Changing a nanobody against the PqqA binding protein

The target is the PqqA binding protein from Acetobacteraceae: MTPLTEQDSPGFTRGYRLQHDKVRDQWLIQAPERALIADPIAAIVLQLLDGKRSVASIIDELCSRFDAPRETIAHDVMALLSGLIEKRVLRL

The starting nanobody, numbered sequentially along its chain, is: QVQLVESGGGLVQAGGSLRLSCAASGFKNDILEMAWYRQAPGKEREWVAAIYGGSGSTKYADSVKGRFTISRDNAKNTVYLQMNSLKPEDTAVYYCYVRAWRQYWGQGTQVTVSA

Backbone model:
């Protein structure tokens, strides 16, 4: 498995997508056989993925929206995205 | 500087009402959740109520449904907890909680409900 970098542009693996459950006000990762509840921070990050936008660009936007140091946001985004790539929810 | 300033606690008789306020400052645009928790002496901190993001969706613990109302003034970044029909078991320190990228807690405000 290739390590994720900020220059990469990950996207959802075929059969996976993000969906909003409006009744419960929850974000879900829709998988082929099931749905997974996404943490609210994870949902915000995943809404910015389109397979073409770099991780660096996503982090920079999040820094403009949230009051946390870039180092903190970058660490959390990279950890989240790397974990989902390992689970094959996302692809490079 | 992120700051949470709580007010509105005090002593009240059972059946009475109090309104707690928590003013949040130092946040950019995105606050994902504002909530109230409480902790009685010798017990773990427990969730009471939450109001979410831009939707304004609210959720309540079963023990307070129908008696407590959480609301938010977006212009002031202030969250309120209207507490009606108070019971002695509602006695606790009430903490304001804000979730943005990080989690932030207030210092707590004491609510004491006398029989």

All structures and shifts in binding described here are computed predictions, not measurements.

How would binding shift if the binder took on D30I+R99Y+A100P? It would likely weaken greatly. In the starting design, which is the first template, Asp30 of CDR1 forms a salt bridge with target Arg65, while Arg99 and Ala100 of CDR3 only graze the surface. The variant has no reliable bound structure. Isoleucine cannot keep the salt bridge and proline may distort CDR3, but this round cannot separate their effects.

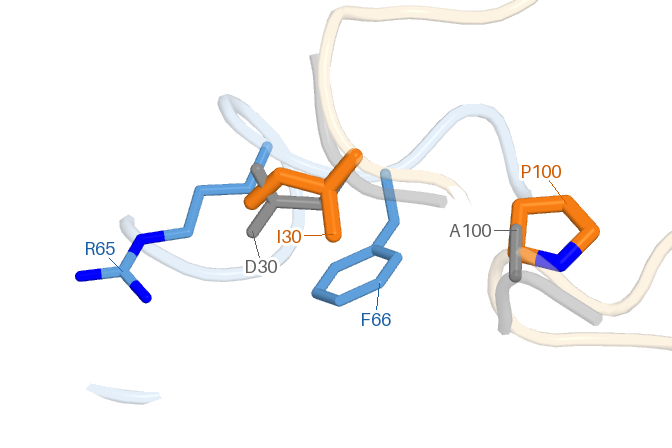
D30I and A100P near target Arg65 and Phe66, with old side chains gray, new ones orange and target residues blue. These views use one predicted model apiece and draw its polar contacts as dashes; the description keeps to bonds found in a majority of the models.

Is L32F+G56Y affinity-enhancing, affinity-reducing or neutral? It is predicted to reduce affinity, so the template stays. Binder Leu32 rests against target Ile41, Ile44 and Phe66, and phenylalanine extends that reach to Pro40. Position 56 makes no lasting contact either way. Elsewhere, binder Asp30 loses its backbone hydrogen bond and packing with target Arg65, and binder Ser55 lets go of target Asp25. Those losses may outweigh the added hydrophobic contact.

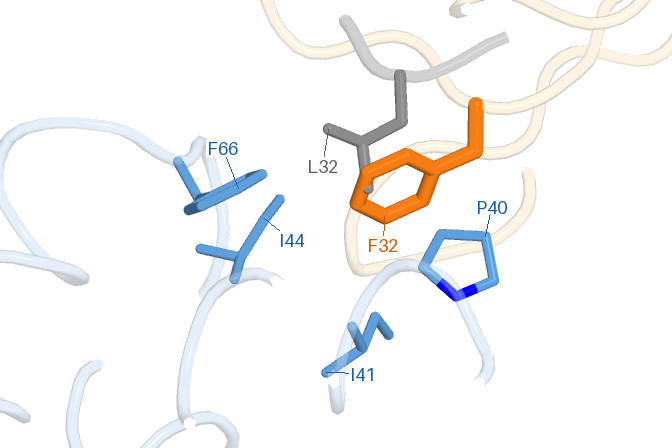
L32F beside target Pro40, Ile41, Ile44 and Phe66.

Would S55M+R102L bind less well than the template? No, it is expected to bind better, and it becomes the new template. In CDR2, Ser55 hydrogen-bonds to target Asp25, whereas the longer methionine lies against His20, Lys22 and Asp25, and binder Ser57 picks up a bond to that aspartate. In CDR3, Leu102 trades arginine's hydrogen bond to target Thr72 for contact with Ala68. Better packing at either site could account for the gain.

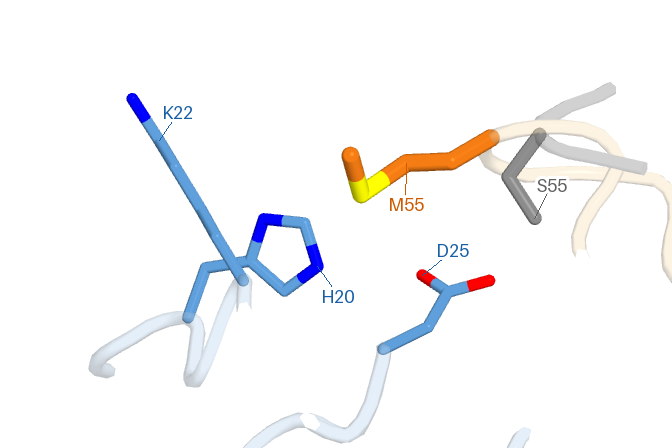
S55M beside target His20, Lys22 and Asp25.

Does the nanobody bind better with F27Y+W101E+L102I? No, it is predicted to bind far worse. In the template, Phe27 only brushes target Asp67 and Leu102 touches Ala68. Binder Trp101, however, sits among target Ile41, Leu62, Phe66, Ala68, Ile73 and Val77 and hydrogen-bonds to Asp76. The variant cannot be placed with confidence. Putting a negative glutamate in that greasy pocket, next to an aspartate, is the likeliest cause, though it is not tested alone.

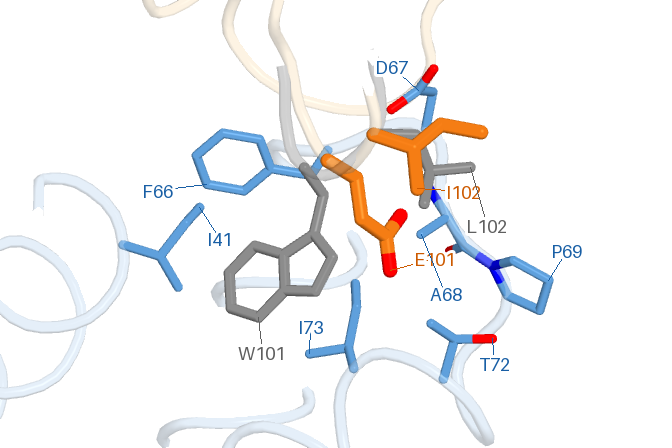
W101E and L102I laid onto the template's pose, near target Ile41, Phe66, Ala68 and Ile73.

What would R99P do to binding? It would probably weaken it sharply. Binder Arg99 merely skims target Asp39, Pro40 and Ile41, yet with proline no convincing complex emerges. Lost contacts hardly explain this. Proline restricts the backbone and removes its amide hydrogen, so it may disturb the CDR3 shape that presents Trp101.

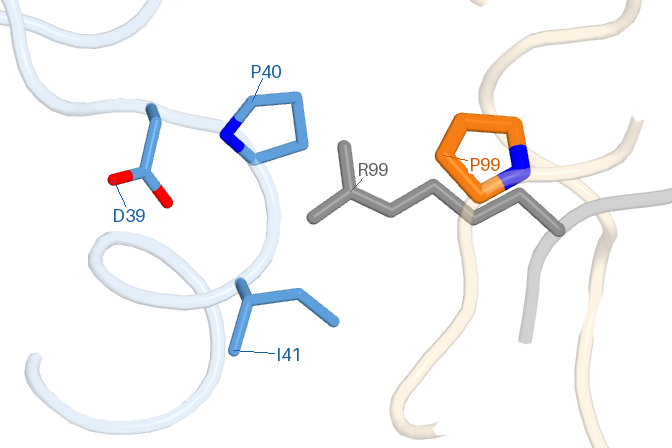
R99P near target Asp39, Pro40 and Ile41.

Does N29K+Y104E count as enhancing, reducing or neutral for affinity? It is modelled as about neutral and is not kept. Binder Asn29 shares a backbone hydrogen bond with target Arg65. Lys29 instead bonds to the backbone of target Cys63 and lies along Ser64 through Asp67, while binder Lys28 loses its bonds to that stretch. Glu104 also gives up the hydrogen bond and packing that binder Tyr104 has with target Asp67. Gains and losses appear to cancel.

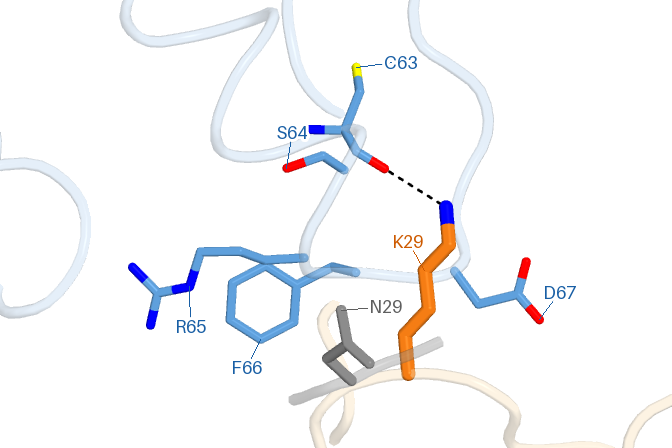
N29K along the target stretch from Cys63 to Asp67.

Would K28V+D30S hold the target less well than the template does? Yes, less well, by prediction. Binder Lys28 hydrogen-bonds to the backbone of target Cys63 and Phe66, and binder Asp30 pairs with target Arg65. With both replaced, the nanobody shifts: its Val28 meets target Asp39, its Ser30 bonds to target Asp76, and its Met55 leaves target Lys22. The original charged residues seem to help hold CDR1 in register.

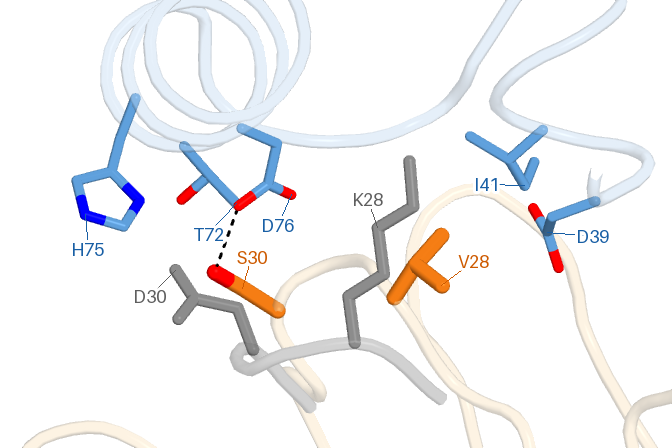
K28V and D30S near target Asp39 and Asp76, with the old binder laid onto the new pose.

Is binding better with G26N+W101F? No, it is computed to be much worse, with no dependable bound arrangement. Binder Gly26 scarcely meets target Asp67, whereas Trp101 fills the hydrophobic pocket. Phenylalanine is aromatic too, but it is smaller and lacks the ring NH that can bond to target Asp76. An aromatic ring alone may therefore be insufficient, although losing glycine's flexibility could also contribute.

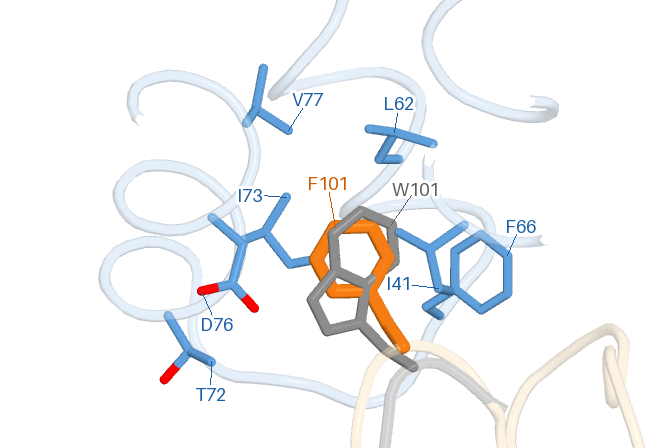
W101F among target Ile41, Leu62, Phe66, Ile73, Asp76 and Val77.

How would binding respond to D30L+Y104S? It would likely weaken. Binder Leu30 keeps the backbone hydrogen bond to target Arg65 and the contact with Phe66, but loses aspartate's salt bridge and packing with Arg65. Binder Ser104 no longer engages target Asp67 as tyrosine does. Either loss could matter, since nothing new replaces them.

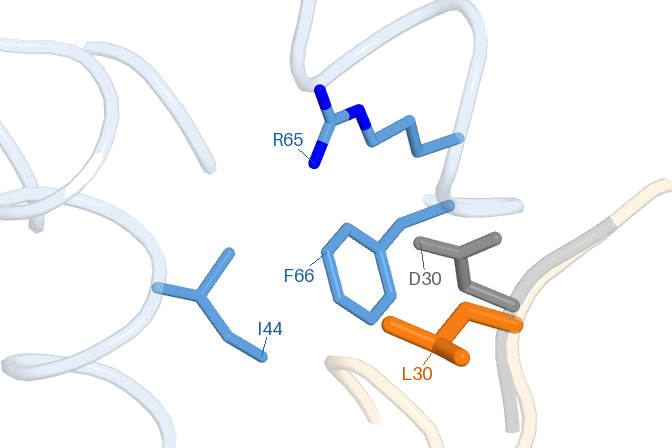
D30L near target Ile44, Arg65 and Phe66.

Should R99Y+A100H be classed as enhancing, reducing or neutral? It is predicted to reduce affinity severely, and no trustworthy complex is found. Binder Arg99 and Ala100 make only glancing contacts, the alanine with target Ile41, Phe66 and Asp67. There may be too little room for histidine beside binder Trp101, but the two changes are not separated here.

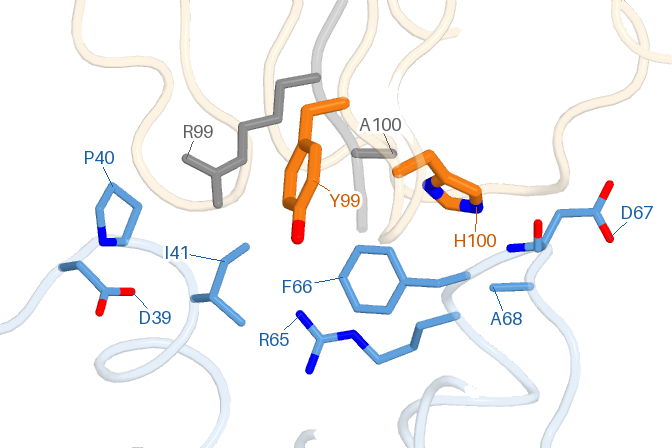
R99Y and A100H near target Asp39 to Ile41 and Arg65 to Ala68.

Would Y52F+L102I bind less well than the template? Yes, it is expected to. Binder Tyr52 has a faint contact with target Asp25 that does not persist without the hydroxyl. Binder Leu102 sits against target Ala68, whereas isoleucine, branching nearer the backbone, only grazes Asp67, Ala68 and Thr72. Binder Tyr104 gains a bond to the backbone of target Asp67, apparently too little to offset the looser fit.

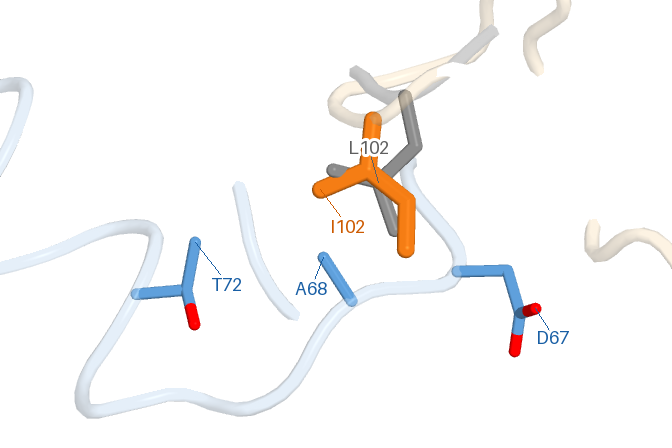
L102I beside target Asp67, Ala68 and Thr72.

Does the nanobody bind better with G54D? Yes, it is predicted to, and the change joins S55M+R102L in the template. Binder Gly54 has no stable contact, but aspartate rests against target Trp27 and hydrogen-bonds to it, while its backbone bonds to target Asp25. These additions seem to outweigh the cost of bringing a negative charge close to Asp25.

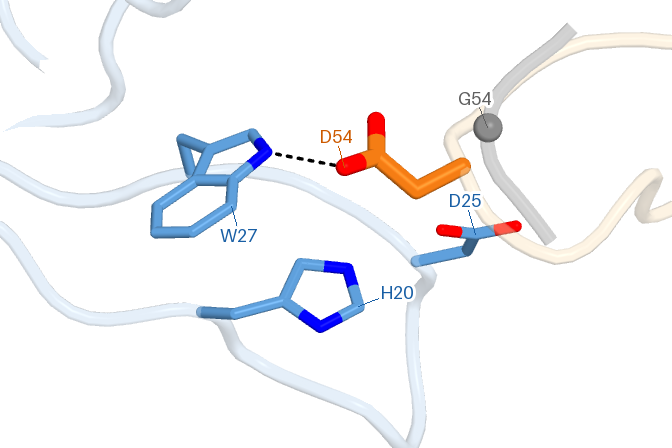
G54D beside target His20, Asp25 and Trp27.

How would binding move with D54E+A100P? It would probably fall steeply, and the variant finds no reliable placement. Glutamate keeps the charge of binder Asp54 but may be too long for the same bond to target Trp27. Proline replaces the lightly touching Ala100, just before binder Trp101. A100P also features in the first round's collapse, which suggests backbone strain without proving it.

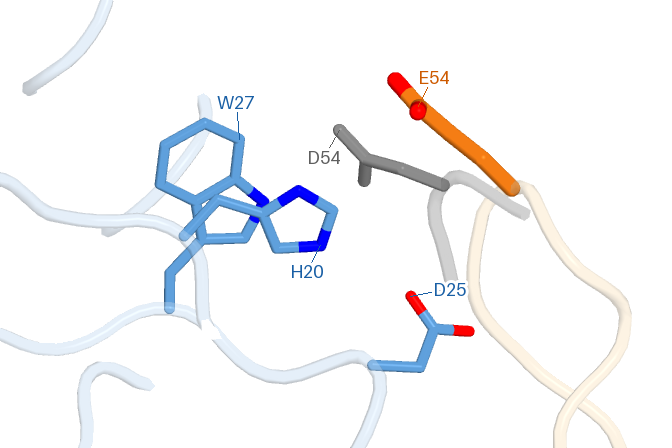
D54E beside target His20, Asp25 and Trp27.

Is L32F+G56Y+R99Y enhancing, reducing or neutral? It is modelled as affinity-enhancing, and all three changes enter the template. Binder Phe32 adds target Pro40 to leucine's contacts, and binder Tyr99 also settles against Pro40, where arginine only brushes Ile41. Binder Tyr56 hardly touches target Asp25. Elsewhere, binder Val2 gains contact with target Asp67, binder Tyr104 swaps its earlier hold on Asp67 for a bond to its backbone, and binder Asp54 loses packing with target Trp27.

L32F+G56Y fares worse on the starting design, so the difference may lie in both rings meeting Pro40, or in the changes adopted since. The result also suggests that the earlier R99Y variants suffer from their accompanying changes.

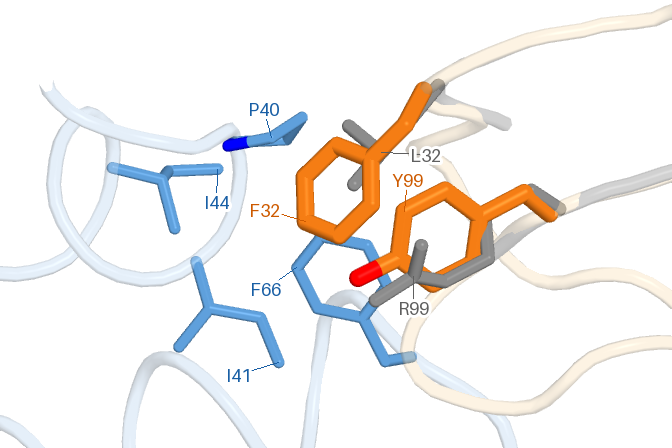
L32F and R99Y beside target Pro40, Ile41, Ile44 and Phe66.

Would M55D bind less well than this template? Yes, far less well, according to the prediction. Methionine's packing against target His20, Lys22 and Asp25 disappears, leaving a negative charge near Asp25. Binder Asp54 also loses its bond to target Trp27, and binder Ser57 releases Asp25. Repulsion and lost packing probably loosen CDR2 together: the residue that helps at position 54 harms one place along.

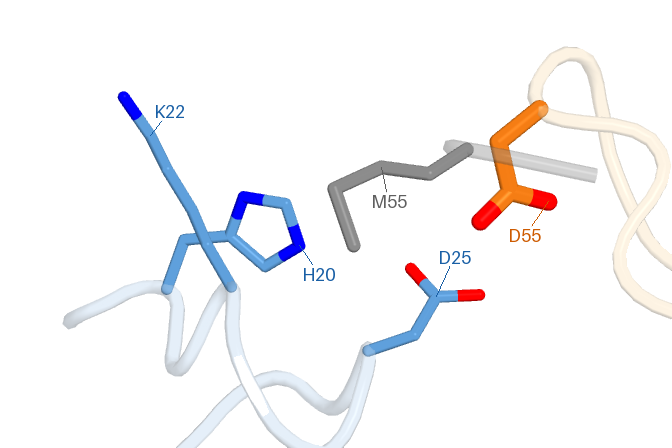
M55D beside target His20, Lys22 and Asp25.

Does binding improve with D30I+F32L+L102G? No, it is expected to be far worse, and no credible complex results. The changes remove the charge that pairs with target Arg65, the ring at position 32 that reaches target Pro40, and the side chain that meets target Ala68. Weakening these sites together plausibly explains the drop, though each one's share is unknown.

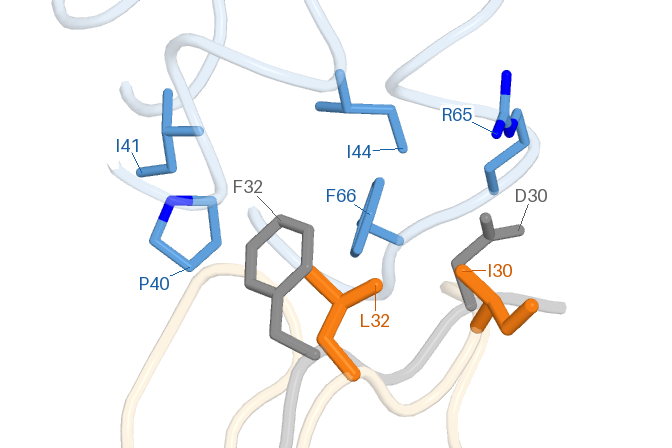
D30I and F32L laid onto the template's pose, near target Pro40, Ile41, Ile44, Arg65 and Phe66.

The best design overall carries L32F+G54D+S55M+G56Y+R99Y+R102L and is predicted to bind far better than the start. Its sequence is: QVQLVESGGGLVQAGGSLRLSCAASGFKNDIFEMAWYRQAPGKEREWVAAIYGDMYSTKYADSVKGRFTISRDNAKNTVYLQMNSLKPEDTAVYYCYVYAWLQYWGQGTQVTVSA

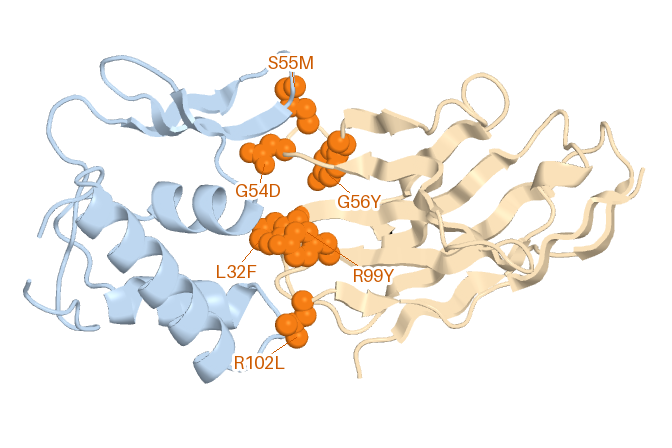
The final complex, with the target pale blue, the binder pale orange and side chains that differ from the start as orange spheres.

What does this target want from a binder? The predictions favor a hydrophobic center, with binder Trp101 filling the pocket around target Ile41, Phe66 and Ile73 and bonding to Asp76, flanked by a small Ala100 and by Leu102. They favor aromatic rings at binder positions 32 and 99 against target Pro40, although these succeed only as a group with Tyr56. Around that center, they favor binder Lys28 bonding to the target backbone, Asp30 pairing with target Arg65, and Tyr104 reaching target Asp67. In CDR2, they favor Asp54 for its bond to target Trp27 and a long, uncharged Met55.

The clearest things to avoid, on these predictions, are proline at binder position 99 and aspartate at 55. Combined changes also argue against replacing Trp101, putting proline or histidine at 100, removing the charge at 30, or exchanging Leu102 for isoleucine or glycine.